The target is a type II toxin-antitoxin system RelE/ParE family toxin from a Caldilineaceae bacterium.

Target sequence: MFRLAWSKEVLNYLKDNQGLINQLELAFADLRQSSSGLPPYGIVDEGIGADHYIWRIHGHAILIRKGVDHGHPKLWSEAIKPIAPDFFE

Starting nanobody, numbered sequentially along the chain: EVQLQASGGGLVQAGGSLRLSCAASRSISSMFKMGWYRQAPGKQRELVASILGDGSTDYPDSVKGRFAISRDNAENTVYLQMNSLKPEDTAVYYCNTIDGDFESFWGQGTQVTVSS

Computed backbone of the complex, before any changes:
Amino acid sequence: MFRLAWSKEVLNYLKDNQGLINQLELAFADLRQSSSGLPPYGIVDEGIGADHYIWRIHGHAILIRKGVDHGHPKLWSEAIKPIAPDFFE
Amino acid sequence: EVQLQASGGGLVQAGGSLRLSCAASRSISSMFKMGWYRQAPGKQRELVASILGDGSTDYPDSVKGRFAISRDNAENTVYLQMNSLKPEDTAVYYCNTIDGDFESFWGQGTQVTVSS
Repeated sequence: MFRLAWSKEVLNYLKDNQGLINQLELAFADLRQSSSGLPPYGIVDEGIGADHYIWRIHGHAILIRKGVDHGHPKLWSEAIKPIAPDFFE
Repeated sequence: EVQLQASGGGLVQAGGSLRLSCAASRSISSMFKMGWYRQAPGKQRELVASILGDGSTDYPDSVKGRFAISRDNAENTVYLQMNSLKPEDTAVYYCNTIDGDFESFWGQGTQVTVSS
């Protein structure tokens, strides 16, 4: 199981949207339980680097870093931005 | 690392009340968010109540007016007061946090069973 941390940037973006925080906590609980550290659902783009991917869920693109912290598997939600509806179907 | 221990579940008649407790291994006064979720057999886990560090709360319509989240910083404990319980509230209840270092932790569940 992965540990999971939120960056200050992500939480600052979400600070006025408690509902989205709560939805992302459920999604992140599922992500932490994956054996690979990759999402079990949604659209995933792994082409941005060895240790990073973008997870598209709940109308947002979330930058995730996968790695190890003090010998433990860990994921970081490093950035988030909304997805424009006209650009993604 | 934060450890969370949920307790207070049990069997209760419809219309009854229960109070769940979530004891934390670290001070809750600095935590960004604490919450209660539930999962019934064959269903996905769902939000029941959440509270941010500034005291603002969130509830789904299914429990609004019946359930109340609160915290006691002196006891390092978050509570869920559940009133007017219905058989549909039967589930395992889990507490969680985004702590002061912005890391997510989940407790073990406590079973709530509401008999008709």

All structures and binding changes here were predicted computationally, and none was measured.

## Position 32

Changing phenylalanine 32 to tyrosine in CDR1 appeared to improve predicted binding, and the edit was kept. Both rings lay against the target's Leu11 and Ile21. Elsewhere, binder Ser104 gained a backbone hydrogen bond with target Arg32, while binder Lys33 lost its salt bridge to target Glu25. These contacts did not clearly explain the gain.

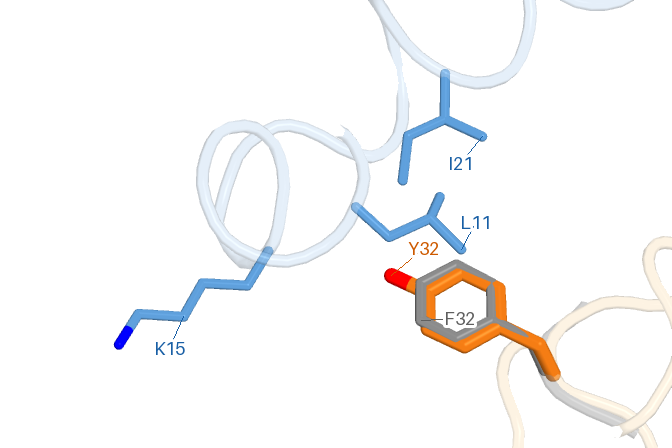
Phenylalanine 32 (gray) to tyrosine (orange), with target Leu11, Lys15 and Ile21 in blue. In every panel, a dashed line is a polar contact in that particular model; the text counts only contacts that most of the models share.

## Positions 32, 33 and 53

The variant combining tyrosine 32 to phenylalanine, lysine 33 to glutamate and glycine 53 to serine was predicted to reduce affinity. The nanobody settled in a different orientation. Its Lys33 had hydrogen-bonded to target Asn22, whereas the glutamate bonded to target His52, near the like charge of target Glu78. The charge reversal was a plausible cause, but was not tested alone.

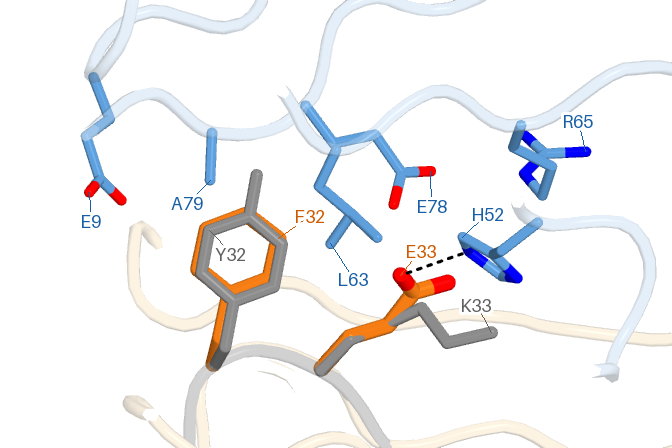
Tyrosine 32 to phenylalanine and lysine 33 to glutamate near target Glu9, His52 and Glu78, with the old binder superimposed on the new pose.

## Positions 58, 96 and 103

In predicted binding, aspartate 58 to glutamate, asparagine 96 to valine and glutamate 103 to leucine together fell far behind the best design so far. No reliable complex emerged. The original residues had made polar contacts with the target's Asn22, Glu25, Arg3 and Lys74, any of which might have mattered.

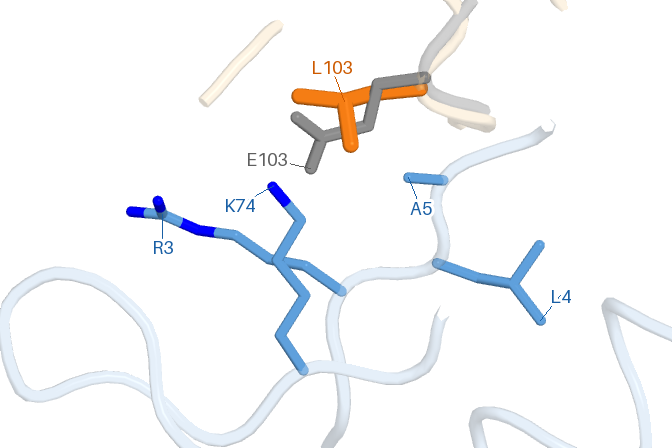
Glutamate 103 to leucine, with target Arg3, Ala5 and Lys74.

## Position 102

Modelled with the target, the phenylalanine 102 to tyrosine variant seemed a stronger binder and was carried forward. Either CDR3 residue paired its backbone with target Trp6 and rested against the target's Trp6, Lys8 and Leu11. Binder Lys33 gained contact with target Ile21, but the new hydroxyl had no evident partner to explain the benefit.

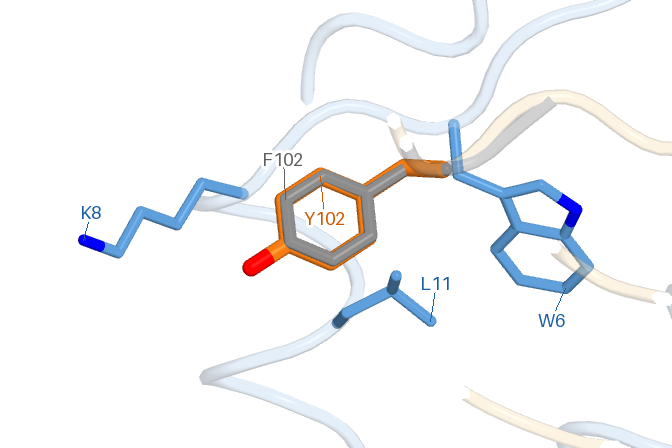
Phenylalanine 102 to tyrosine, with target Trp6, Lys8 and Leu11.

## Positions 33, 98 and 103

Together, lysine 33 to histidine, isoleucine 98 to phenylalanine and glutamate 103 to leucine appeared to impair predicted binding severely. The nanobody could not be placed with confidence. Leucine cannot form the glutamate's salt bridges to target Arg3 and Lys74, and phenylalanine may have crowded target Trp6, but the effects were inseparable.

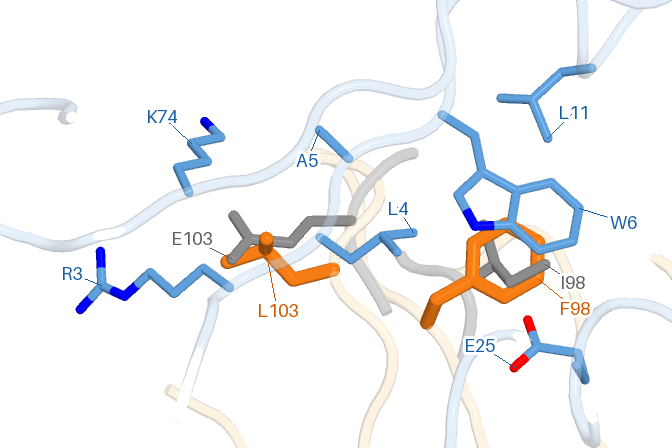
Isoleucine 98 to phenylalanine and glutamate 103 to leucine, with target Arg3, Trp6, Glu25 and Lys74.

## Position 50

Serine 50 to lysine, in CDR2, was predicted to lower affinity sharply and left the binding mode uncertain. The serine had hydrogen-bonded to target Gln18 and Asn22, one helical turn apart, where a long, charged side chain probably lacked room.

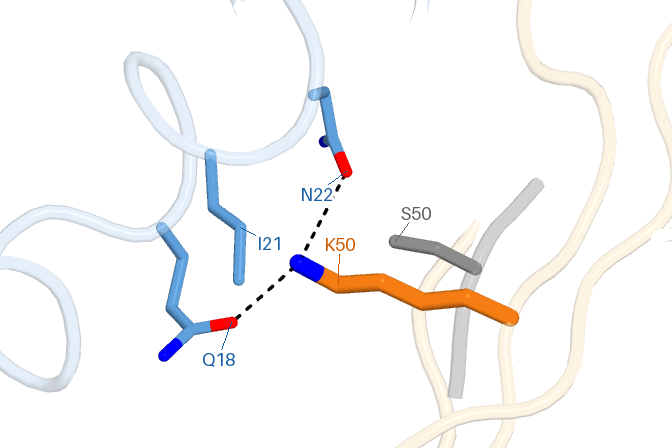
Serine 50 to lysine, with target Gln18, Ile21 and Asn22.

## Position 52

For predicted binding, leucine 52 to isoleucine was neither a gain nor a loss, so leucine stayed. Both isomers leaned on target Gln18, suggesting that this CDR2 contact was insensitive to branching.

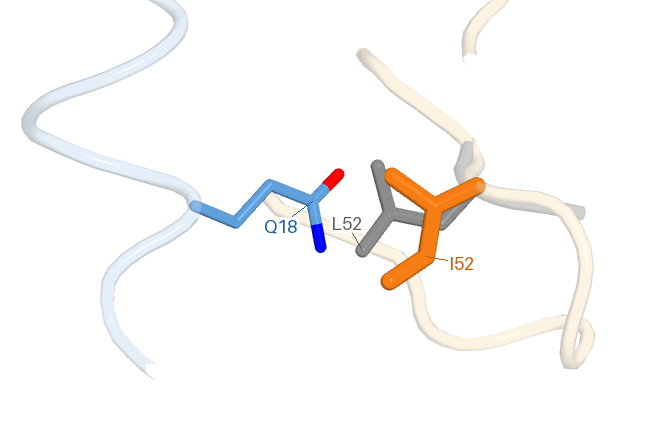
Leucine 52 to isoleucine, with target Gln18.

## Position 98

The modelled isoleucine 98 to valine variant seemed a much weaker binder. This CDR3 residue still touched target Trp6 and Glu25, although binder Asn96 no longer packed against that glutamate. Removing one carbon may have loosened a snug fit, but the contacts hardly accounted for so large a loss.

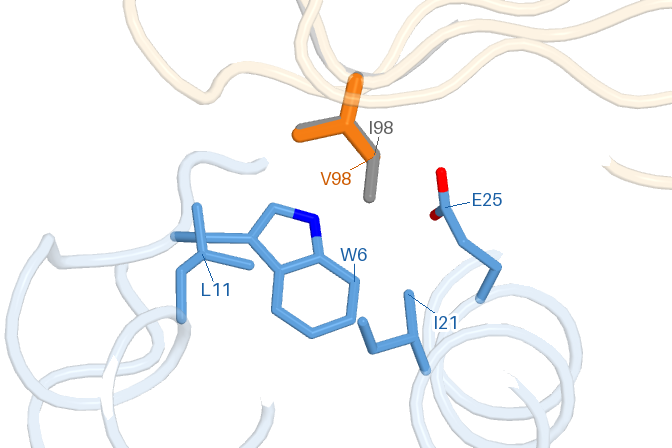
Isoleucine 98 to valine, with target Trp6, Leu11, Ile21 and Glu25.

## Position 58

Aspartate 58 to tryptophan, in CDR2, appeared to impair predicted binding. The indole kept contact with target Gln18 and reached target Gly19, but the hydrogen bond to target Asn22 disappeared. The added surface apparently could not compensate.

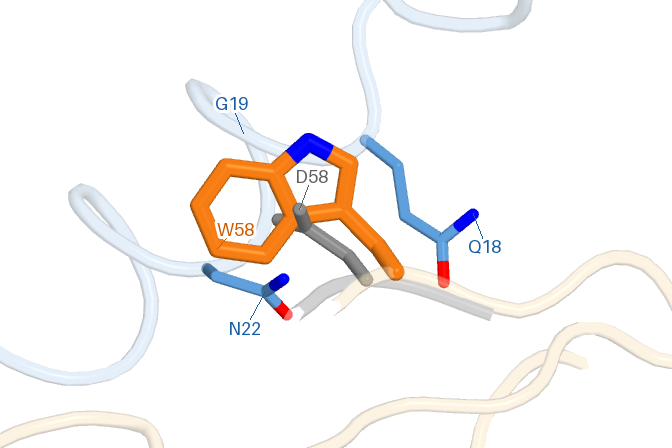
Aspartate 58 to tryptophan, with target Gln18, Gly19 and Asn22.

## Position 104

Serine 104 to tyrosine was computed to be strongly affinity-reducing, with no dependable placement on the target. This CDR3 serine had paired its backbone with target Leu4 and also hydrogen-bonded to the target's Trp6, Glu25 and Arg32. A phenol ring was probably too bulky for that junction of strand and helix.

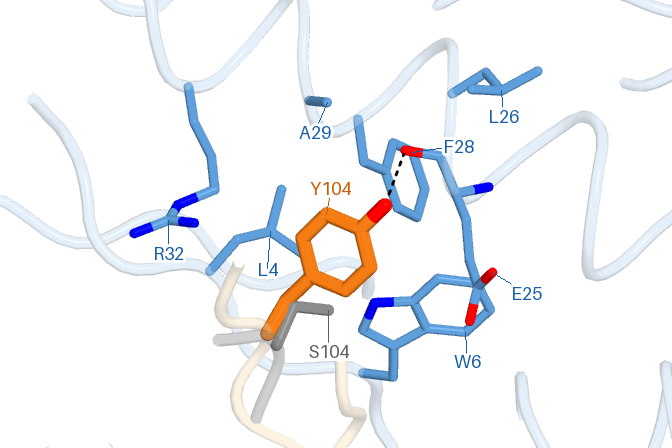
Serine 104 to tyrosine, with target Leu4, Trp6, Glu25 and Arg32.

## Position 100

In terms of predicted binding, glycine 100 to aspartate was level with the best design so far and was not kept. Neither residue made lasting contact with the target, which may be why this part of CDR3 tolerated a charge.

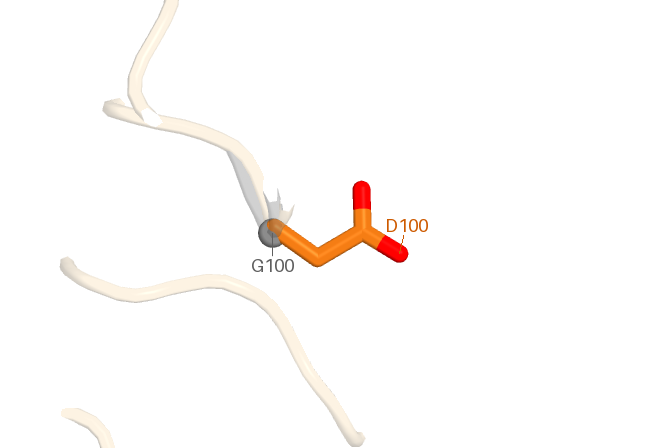
Glycine 100 to aspartate, with no target residue close enough to draw.

## Position 50 again

The serine 50 to leucine variant seemed a far weaker binder when modelled, and gave no trustworthy complex. Leucine could not replace the hydroxyl's bonds to target Gln18 and Asn22. Since lysine had also fared badly, the site probably needed something both small and polar.

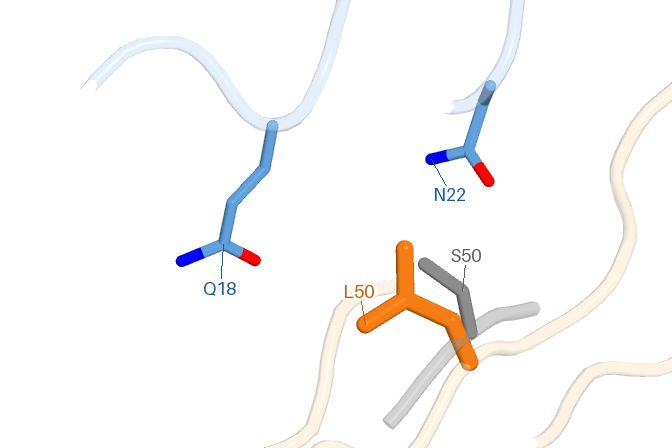
Serine 50 to leucine, with target Gln18 and Asn22.

## Positions 34, 53 and 96

Methionine 34 to isoleucine, glycine 53 to asparagine and asparagine 96 to threonine together appeared to improve predicted binding, and all were kept. Only position 96 steadily touched the target, where threonine preserved the hydrogen bond to Glu25 without the asparagine's packing. Binder Lys33 regained its salt bridge to that glutamate, and framework Tyr37 bonded to the backbone of target Asn22, though some packing was lost elsewhere. No single edit could be credited.

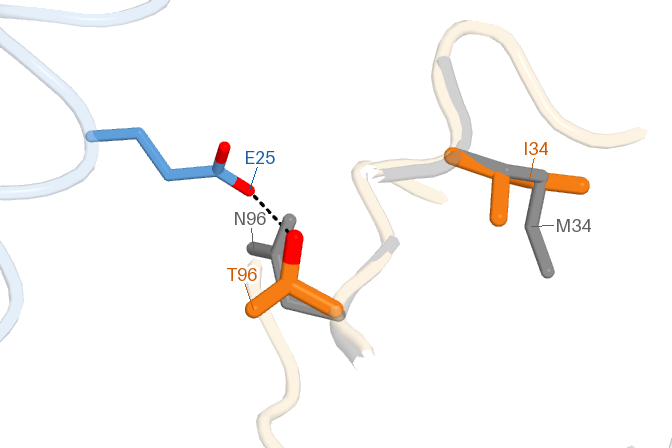
Asparagine 96 to threonine and methionine 34 to isoleucine, with target Glu25.

## Position 33

Lysine 33 to tyrosine was predicted to be affinity-neutral, and lysine stayed. The tyrosine retained packing against target Ile21 and Glu25 and the hydrogen bond to target Asn22. New packing against that asparagine may have helped offset the lost salt bridge.

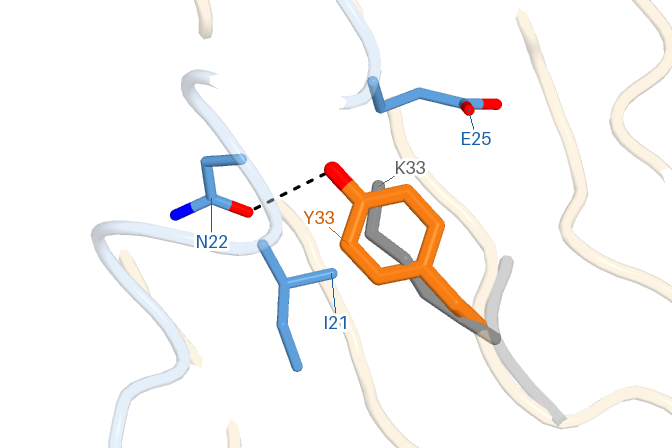
Lysine 33 to tyrosine, with target Ile21, Asn22 and Glu25.

## Tryptophan at 102

In predicted binding, tyrosine 102 to tryptophan was a step back from the best design so far. Its own contacts persisted, but binder Lys33 lost touch with target Ile21, and binder Trp106 with target Leu26. The larger ring may have nudged the interface out of alignment.

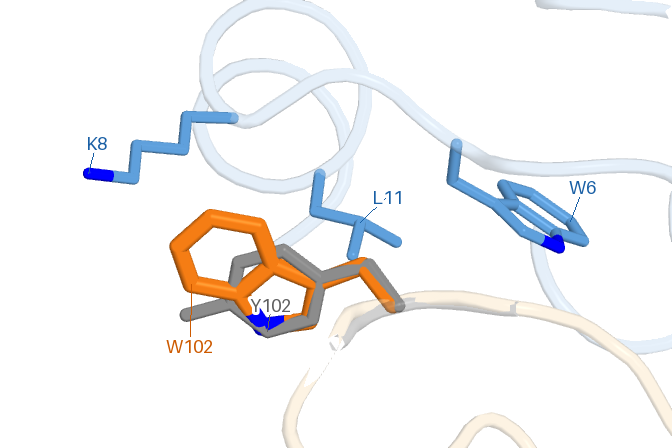
Tyrosine 102 to tryptophan, with target Trp6, Lys8 and Leu11.

## Position 58 again

In the modelled complex, the aspartate 58 to isoleucine variant seemed a weaker binder. Like tryptophan, isoleucine still touched target Gln18 but gave up the hydrogen bond to target Asn22, strengthening the case that this bond mattered.

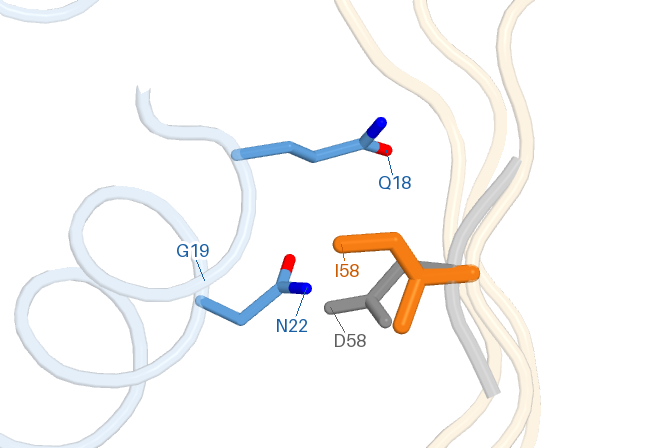
Aspartate 58 to isoleucine, with target Gln18, Gly19 and Asn22.

## Histidine at 102

Tyrosine 102 to histidine appeared to leave predicted binding about the same and was not adopted. Histidine kept the backbone pairing and the packing against target Trp6 and Leu11, but no longer reached target Lys8, suggesting that contact was dispensable.

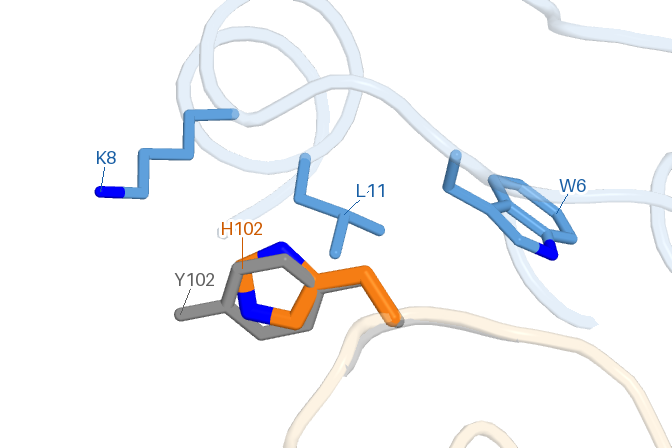
Tyrosine 102 to histidine, with target Trp6, Lys8 and Leu11.

## What the predictions favored

The best design overall carried Tyr32, Ile34, Asn53, Thr96 and Tyr102. It was predicted to bind far better than the starting nanobody, with a confidently modelled interface.

Final sequence: EVQLQASGGGLVQAGGSLRLSCAASRSISSMYKIGWYRQAPGKQRELVASILNDGSTDYPDSVKGRFAISRDNAENTVYLQMNSLKPEDTAVYYCTTIDGDYESFWGQGTQVTVSS

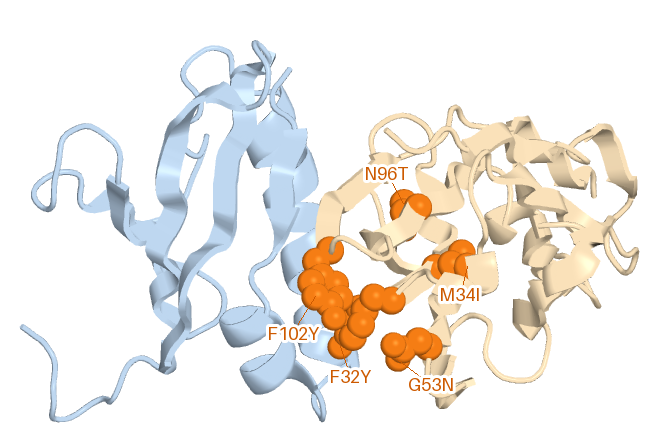
The final complex, with the target pale blue, the binder pale orange and the changed side chains as orange spheres.

Along the target's helix, the predictions favored well-fitted hydrogen-bonding groups on the binder: a small serine at 50 for target Gln18 and Asn22, aspartate at 58 and lysine or tyrosine at 33 for that same asparagine, and a compact polar residue at 96 for target Glu25. Tyrosine was preferred to phenylalanine at binder position 32, against target Leu11 and Ile21.

Along the target's strand, they favored a CDR3 that paired its backbone with target Leu4 and Trp6, with isoleucine at 98, tyrosine or histidine at 102 and serine at 104. Binder Glu103 complemented target Arg3 and Lys74, though it was never edited alone. The binder changes they disfavored were bulk at 50 or 104, shortening at 98, tryptophan at 102, hydrophobic residues at 58 and, less certainly, a negative charge at 33.